Scientist: The target is a DUF1330 domain-containing protein: MPLTFLLIARLPEGGAEAFDAYEDAVLPLLAEYGGRLERRVRSLDNRTEAHLVGFPGEQEFEAYRNDPRRAEHAHLLDRSGAAVELLPVRDLTSRNPPSGR

The starting nanobody, numbered sequentially like the target, is: QVQLQESGGGLEQPGGSLRLSCATSGVDLSKRDTGWYRQAPGKQRELVATFFRAGLTLYADFVEGRFTISRDNAKNTVYLQMNGLRPEDTAVYYCHADRWGAAGGGDWGYWGQGTQVTVSS

Structure prediction before any mutation:
């Protein structure tokens, strides 16, 4: 069953540089597990980042989380001080109002 | 010192039930994603269920509604209620708590020692 997650990261002042380095290293790995980074946004104050990420199923999601290349860069996440939360979510895009033309 | 200790495994007949417990210390489970994994001989470890810190749950497809994960924050303990047991559920069951919040998992989270579940054929 395909899965969608919302990731929210809260960054302390000064944490964005290390967090960026961490993400530059690990986000490219998503594709190896069929993962898709569907949307990535960051607040203008650099303190909050959100991702919508899809996976083909729960085992692909778990395999990505366990990839040792992510562990190799864990010190960058630690240095960033980021507080990260992951939520399984339902995509409600089909319920959006029609776009204007 | 983070410690996770599983208990509640044992021998059961098909269709039977078991309740696994994972008592933890050194980490506040209400602030972690936690979960159960299993590994049968000769197979890779696989996800059974996740309890996200906000209270949402996710189950592997093979669970088919038979298992329920829950968390008791006051006891710092996570449970797996296993109903409708089948011989293919025979495995060592491991408790896991992430180390890095949502970024952690697998080999770099906190793992228990495992508890054996055996379902007779």
């Amino acid at each position: 069953m395909p899965l969608t997650f919302l990731l929210i990261a809260r960054l302390p002042e000064g944490g964005a540089e290390a967090f960026d380095a961490y993400e530059d290293a690990v986000l490219p790995l998503l594709a190896e597990y069929g993962g898709r980074l569907e949307r990535r946004v960051r607040s203008l104050d650099n303190r909050t980042e959100a991702h919508l990420v899809g996976f083909p199923g729960e085992q692909e999601f778990e395999a990505y989380r366990n990839d040792p290349r992510r562990a190799e860069h864990a010190h960058l996440l630690d240095r960033s001080g980021a507080a990260v939360e992951l939520l399984p979510v339902r995509d409600l895009t089909s319920r959006n109002p029609p776009s204007g033309r | 010192q983070v410690q996770l200790q599983e208990s509640g495994g044992g021998l059961e007949q098909p269709g039977g039930s078991l309740r696994l417990s994972c008592a933890t210390s050194g980490v506040d489970l209400s602030k972690r994603d936690t979960g159960w994994y299993r590994q049968a001989p000769g197979k890779q470890r696989e996800l059974v269920a996740t309890f996200f810190r906000a209270g949402l749950t996710l189950y592997a497809d093979f669970v088919e509604g038979r298992f329920t994960i829950s968390r008791d924050n006051a006891k710092n303990t996570v449970y797996l209620q296993m109903n409708g047991l089948r011989p293919e559920d025979t495995a060592v069951y491991y408790c896991h708590a992430d180390r890095w919040g949502a970024a952690g998992g697998g080999d770099w989270g906190y793992w228990g020692q495992g508890t054996q579940v055996t379902v007779s054929s």

Where does it sit?

Colleague: Across the target's helices, around Glu62, Arg65 and Arg70, and neighboring strands bearing Leu3, Phe5, Leu86 and Pro88. The nanobody's CDR2 loop covers the strands, while CDR3 and the framework mainly meet the helices. All structures and binding changes here are computed predictions, not observations.

Scientist: What about the nanobody mutations tyrosine 59 to arginine and aspartate 107 to serine?

Colleague: Predicted binding is essentially unchanged, so the start stays. Position 59 in CDR2 loses a faint contact with target Glu58, and 107 in CDR3 gains one with target Ala71. Elsewhere, nanobody Asp98 loses its salt bridge to target Arg65.

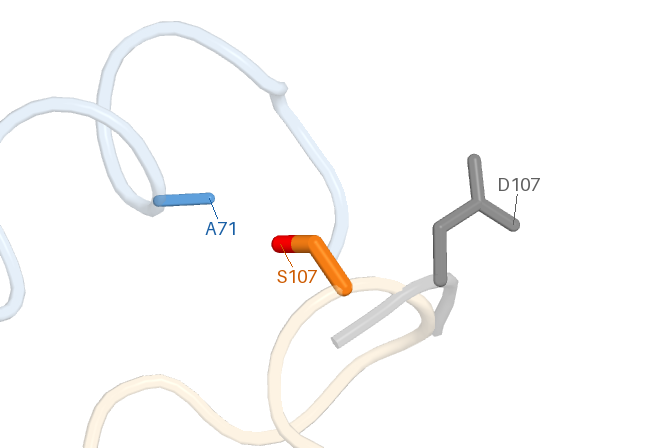
Aspartate 107 to serine near target Ala71, with the old side chain gray, the new orange and target residues blue. These views use one predicted model apiece and draw its polar contacts as dashes; only those that persist from model to model count as bonds in the text.

Scientist: And tryptophan 108 to tyrosine, in CDR3?

Colleague: It is predicted to be neutral and isn't kept. Tryptophan rests against the target's Arg70, Ala71 and Ala74, tyrosine against Asn66, Asp67, Pro68 and Ala71, apparently an even trade.

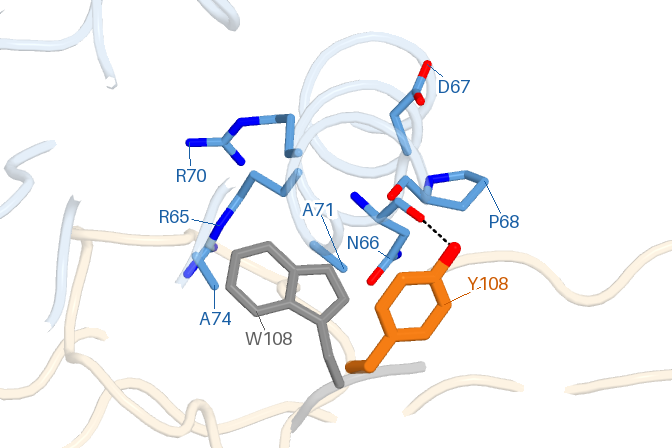
Tryptophan 108 to tyrosine, with target Asn66, Arg70 and Ala71.

Scientist: Phenylalanine 52 and arginine 53, both to tyrosine?

Colleague: That design is predicted to bind far worse, with no reliable placement. In CDR2, Phe52 originally covers the target's Phe5, Leu86 and Pro88, and Arg53 hydrogen-bonds to its Val84 backbone. A hydroxyl may suit that greasy patch poorly, but either mutation could be responsible.

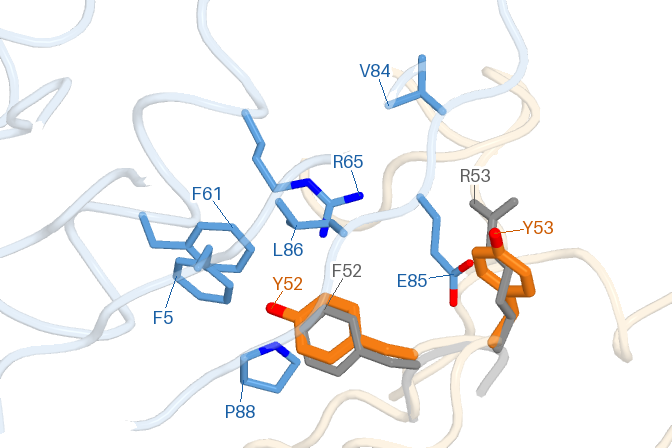
Phenylalanine 52 and arginine 53 to tyrosine, overlaid on the earlier pose near target Phe5, Val84 and Leu86.

Scientist: Alanine 54 to tyrosine, glycine 104 to serine and glycine 105 to aspartate?

Colleague: Predicted affinity is far lower, and the binding position is uncertain. Beforehand, Ala54 grazes the target's Glu85 and Leu87, Gly104 bonds through its backbone to target Arg65, and Gly105 lies nearby. Perhaps tyrosine crowds the strand, or CDR3 needs glycine's flexibility.

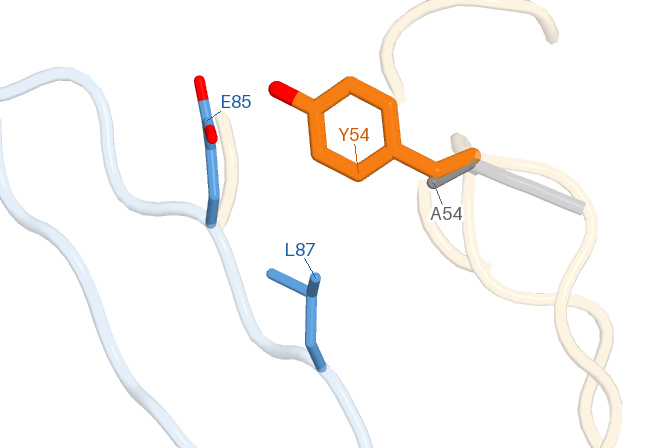
Alanine 54 to tyrosine beside target Glu85 and Leu87.

Scientist: Aspartate 98 to tyrosine, tryptophan 108 to tyrosine and glycine 109 to serine?

Colleague: Predicted binding is improved, making this the best design so far. Tyr98 replaces the salt bridge by lying against target Arg65 and hydrogen-bonding to its backbone. Tyr108 retains only target Ala74, while Ser109 gains a hydrogen bond to target Asn66. The nanobody shifts, adding bonds from its Tyr37 and Thr50 to the target's Asn66 and Glu62. Tyr108 alone is neutral, which suggests the other mutations matter.

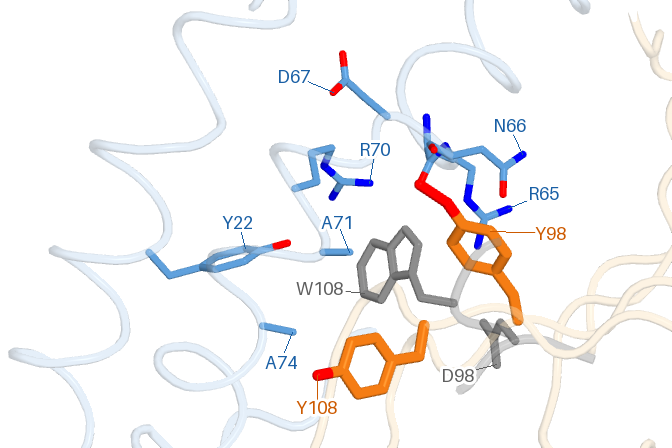
Aspartate 98 and tryptophan 108 to tyrosine, with target Arg65, Asn66 and Ala74.

Scientist: From there, aspartate 33 to tyrosine, leucine 58 to phenylalanine and tyrosine 108 to phenylalanine?

Colleague: The combination is computed to be strongly unfavorable and yields no dependable complex. It removes the salt bridge from CDR1's Asp33 to target Arg65, enlarges Leu58 where it nestles against the target's Leu3, Phe5 and Phe61, and strips the hydroxyl from Tyr108. Their effects can't be separated.

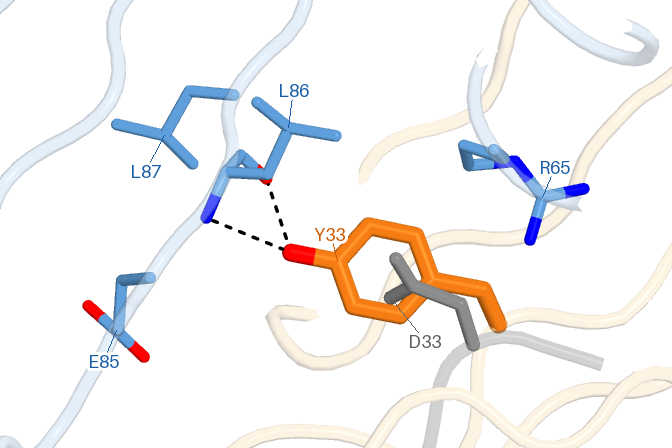
Aspartate 33 to tyrosine, with target Arg65 and Leu86.

Scientist: Just leucine 56 to phenylalanine?

Colleague: It is predicted to bind worse. This CDR2 leucine touches target Pro88, and the ring reaches Leu87 as well. The contacts don't explain the loss.

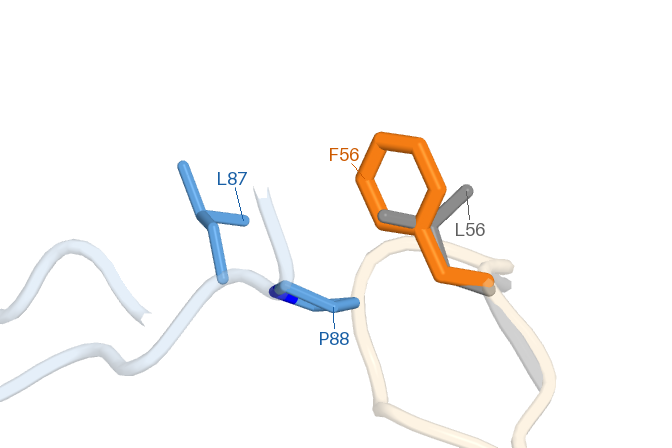
Leucine 56 to phenylalanine against target Leu87 and Pro88.

Scientist: Aspartate 33 to asparagine, with glycine 105 to alanine?

Colleague: Predicted binding is reduced, and the nanobody sits differently. Uncharged Asn33 hydrogen-bonds to target Asn66 instead of pairing with Arg65, while Ala105 loses glycine's backbone bond to target Asp78. Either loss could matter.

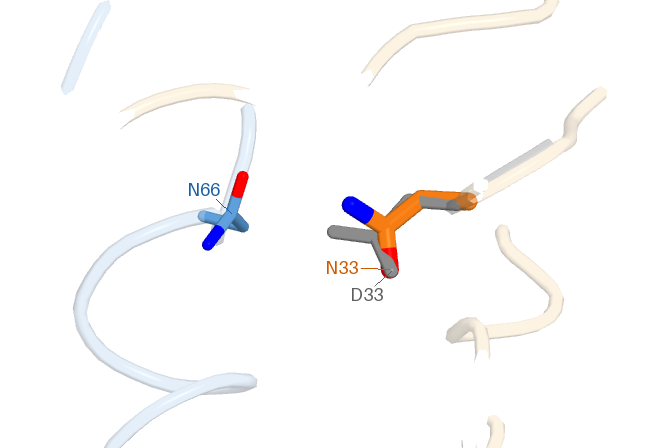
Aspartate 33 to asparagine near target Asn66, with the old binder overlaid on the new pose.

Scientist: Aspartate 33 to tyrosine, with alanine 102 to tyrosine?

Colleague: That is predicted to be severely deleterious, leaving the placement unresolved. The charge facing target Arg65 disappears again, and a large ring replaces a CDR3 alanine that only brushes target Ala82, where room may be short.

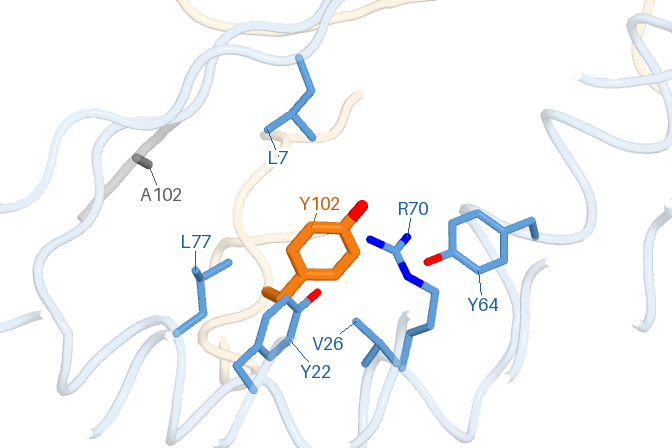
Alanine 102 to tyrosine, overlaid on the earlier pose near target Tyr22, Arg70 and Leu77.

Scientist: Aspartate 33 to valine, with leucine 58 to phenylalanine?

Colleague: Predicted affinity is much lower, with no trustworthy arrangement. Valine cannot form a salt bridge to target Arg65, and phenylalanine may overfill leucine's place beside the target's Leu3 and Phe61.

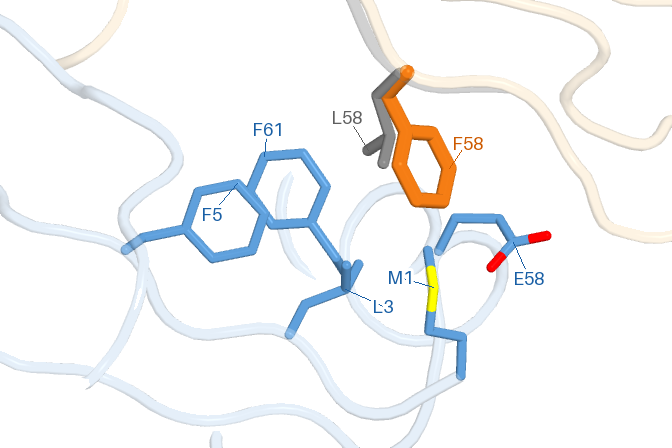
Leucine 58 to phenylalanine, overlaid on the earlier pose near target Leu3, Phe5 and Phe61.

Scientist: Aspartate 33 to glutamate, with glycine 101 to isoleucine?

Colleague: This design is predicted to bind much worse and finds no convincing position. Glutamate keeps the charge, so its extra length may misalign it with target Arg65. Alternatively, branched isoleucine may distort CDR3 where glycine skims the target's Ala83 and Val84.

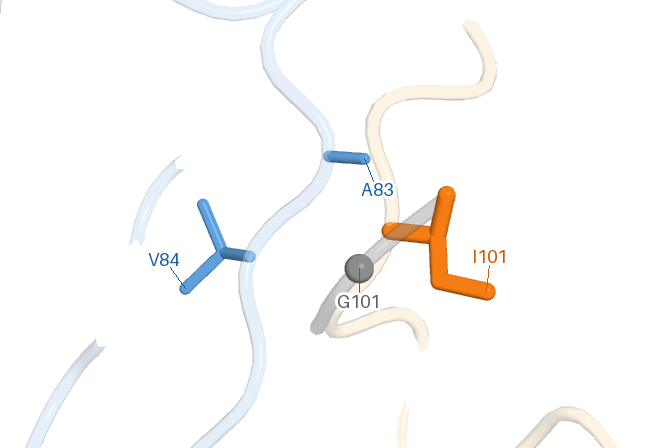
Glycine 101 to isoleucine beside target Ala83 and Val84.

Scientist: Tyrosine 98 back to aspartate, glycine 101 to phenylalanine and glycine 104 to alanine?

Colleague: Together they are computed to be unfavorable. Asp98 regains its salt bridge to target Arg65, Phe101 reaches the target's Tyr22 and Leu77, and Ala104 drifts from target Asp78. But Tyr98's contacts go, as do the bonds from nanobody Tyr37 and Thr50, possibly outweighing the gains.

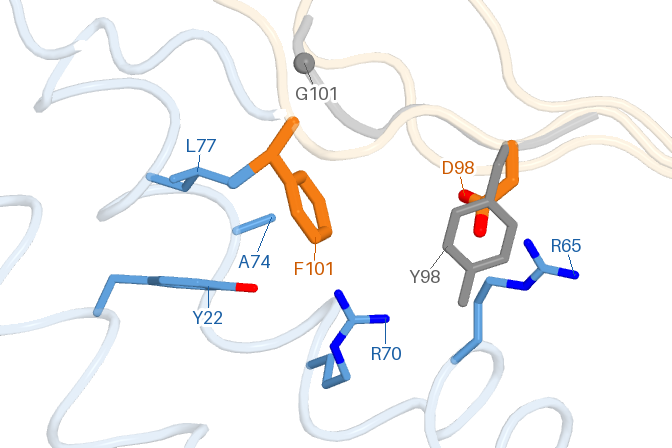
Glycine 101 to phenylalanine and tyrosine 98 to aspartate near target Tyr22, Arg65 and Leu77, with the old binder overlaid on the new pose.

Scientist: Arginine 32 to tyrosine, in CDR1?

Colleague: It is predicted to be beneficial and becomes the best design so far. Neither residue makes lasting contact with the target. Elsewhere, nanobody Thr50 gains a hydrogen bond to target Arg65, Arg99 a salt bridge to target Asp78, and Trp100 contact with target Phe61. The effect seems indirect, perhaps through loop positioning.

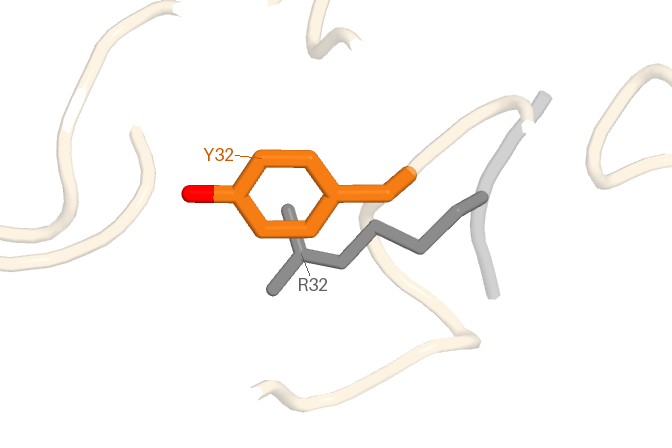
Arginine 32 to tyrosine, with no target residue close enough to draw.

Scientist: Aspartate 33 to proline, with tyrosine 59 to isoleucine?

Colleague: Predicted binding is sharply reduced, and no credible complex emerges. Proline removes the salt bridge to target Arg65 and constrains the backbone. Tyr59 only grazes target Glu58, so position 33 is the likelier cause.

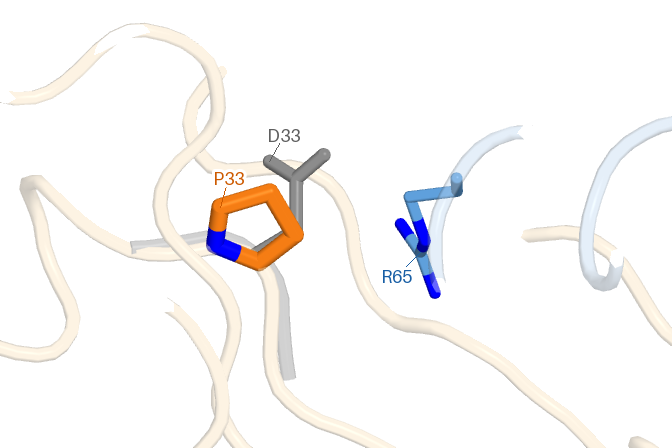
Aspartate 33 to proline, overlaid on the earlier pose near target Arg65.

Scientist: Alanine 54 to serine, with tyrosine 59 to histidine?

Colleague: Predicted affinity is higher, and both carry forward in the best design so far. Where alanine leans on target Glu85, Ser54 hydrogen-bonds to it through the backbone. His59 loses the faint contact with target Glu58, which nanobody Asp61 now presses against. A small polar residue plausibly suits this strand, though neither mutation appears alone.

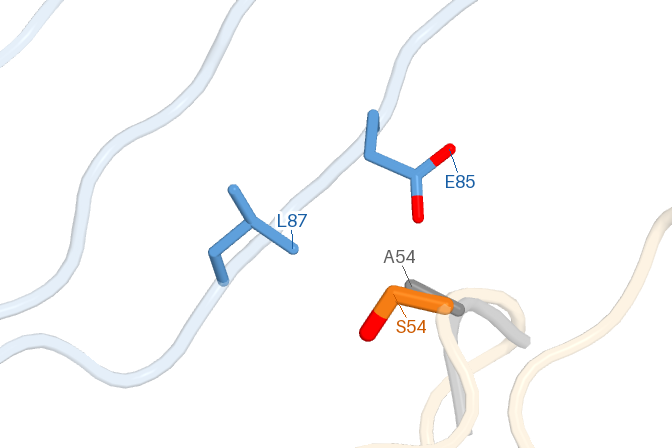
Alanine 54 to serine beside target Glu85 and Leu87.

Scientist: Leucine 56 to proline, leucine 58 to tyrosine and histidine 59 to glutamine?

Colleague: These are predicted to be highly deleterious, with no settled placement. His59 has no persistent contact to lose, but Leu56 covers the target's Leu87 and Pro88, and Leu58 its Leu3 and Phe61. Proline could bend CDR2, and tyrosine could crowd that nonpolar surface.

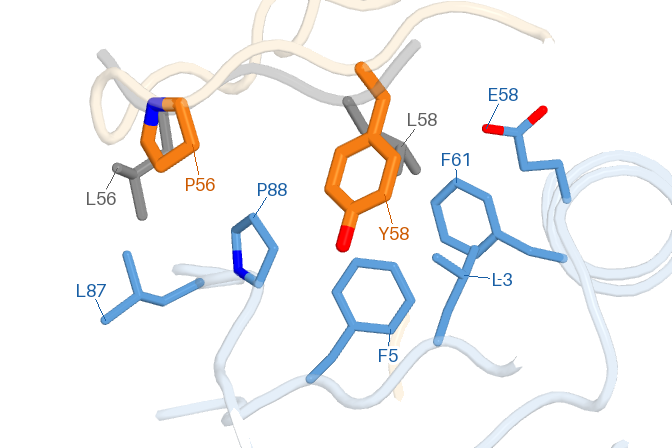
Leucine 56 to proline and leucine 58 to tyrosine, with target Leu3, Phe61 and Pro88.

Scientist: Histidine 59 to serine, tryptophan 100 to leucine and tyrosine 108 to methionine?

Colleague: The design is predicted to bind worse. Trp100 spans the target's Phe61, Arg65, Arg70, Val84 and Leu86, whereas leucine reaches only Leu77 and Val84. Met108 loses tyrosine's hydrogen bond to target Arg70, and Ser59 just brushes target Glu58. Nanobody Tyr37 and Tyr98 also lose bonds to target Arg65. Losing the broad tryptophan ring is a plausible cause.

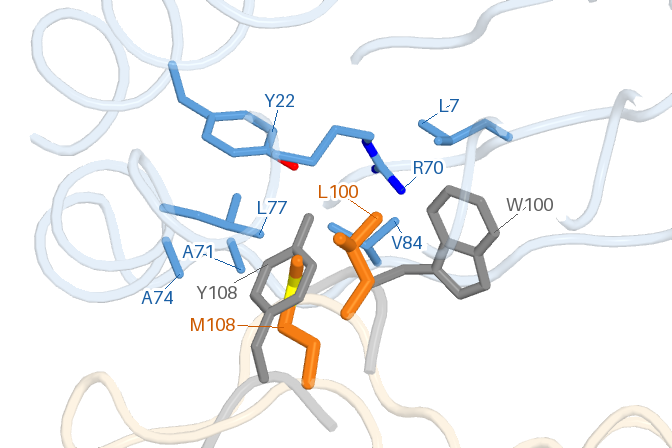
Tryptophan 100 to leucine and tyrosine 108 to methionine, with target Arg70, Leu77 and Val84.

Scientist: Tyrosine 108 to isoleucine?

Colleague: Predicted binding is about unchanged, so tyrosine stays. Isoleucine keeps target Ala71 but gives up Arg70 and Ala74. A new backbone bond from nanobody Ala103 to target Asp78 may compensate.

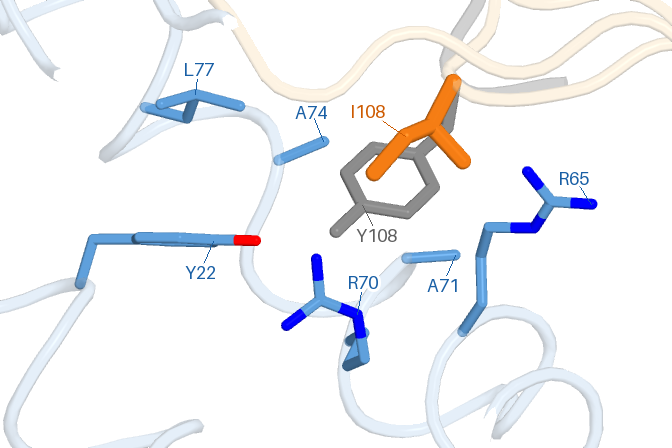
Tyrosine 108 to isoleucine, with target Arg70, Ala71 and Ala74.

Scientist: Which design is best overall?

Colleague: The one carrying Tyr32, Ser54, His59, Tyr98, Tyr108 and Ser109, predicted to bind far better than the start, with a confidently modelled interface: QVQLQESGGGLEQPGGSLRLSCATSGVDLSKYDTGWYRQAPGKQRELVATFFRSGLTLHADFVEGRFTISRDNAKNTVYLQMNGLRPEDTAVYYCHAYRWGAAGGGDYSYWGQGTQVTVSS

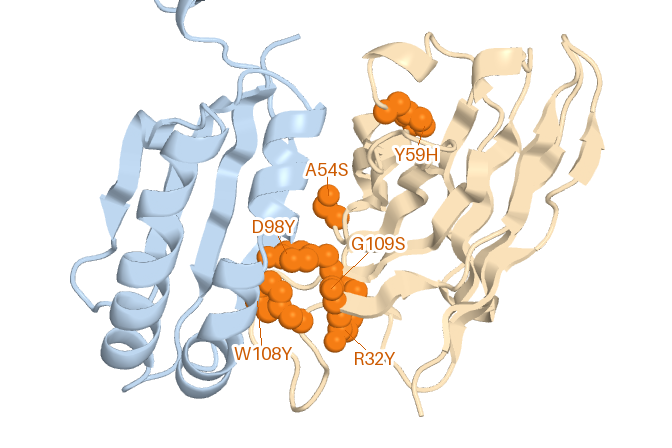
The final complex, target pale blue and nanobody pale orange, with side chains differing from the start as orange spheres.

Scientist: So what does this target want?

Colleague: The predictions favor nonpolar cover for its strands, from nanobody Phe52, Leu56 and Leu58, with Arg53 and a small Ser54 hydrogen-bonding alongside. Around target Arg65, they favor nanobody Tyr37, Thr50 and Tyr98 for hydrogen bonds and Trp100 for broad contact, with Arg99 pairing with target Asp78. Nanobody Tyr32 appears to help indirectly, while position 108 accepts tryptophan, tyrosine or isoleucine, depending on the design.

They disfavor phenylalanine at 56. Designs that replace Asp33, put a ring at 58, or enlarge the small CDR3 residues at 101, 102, 104 or 105 are all predicted to bind worse, though each contains other mutations, so those cautions are less certain.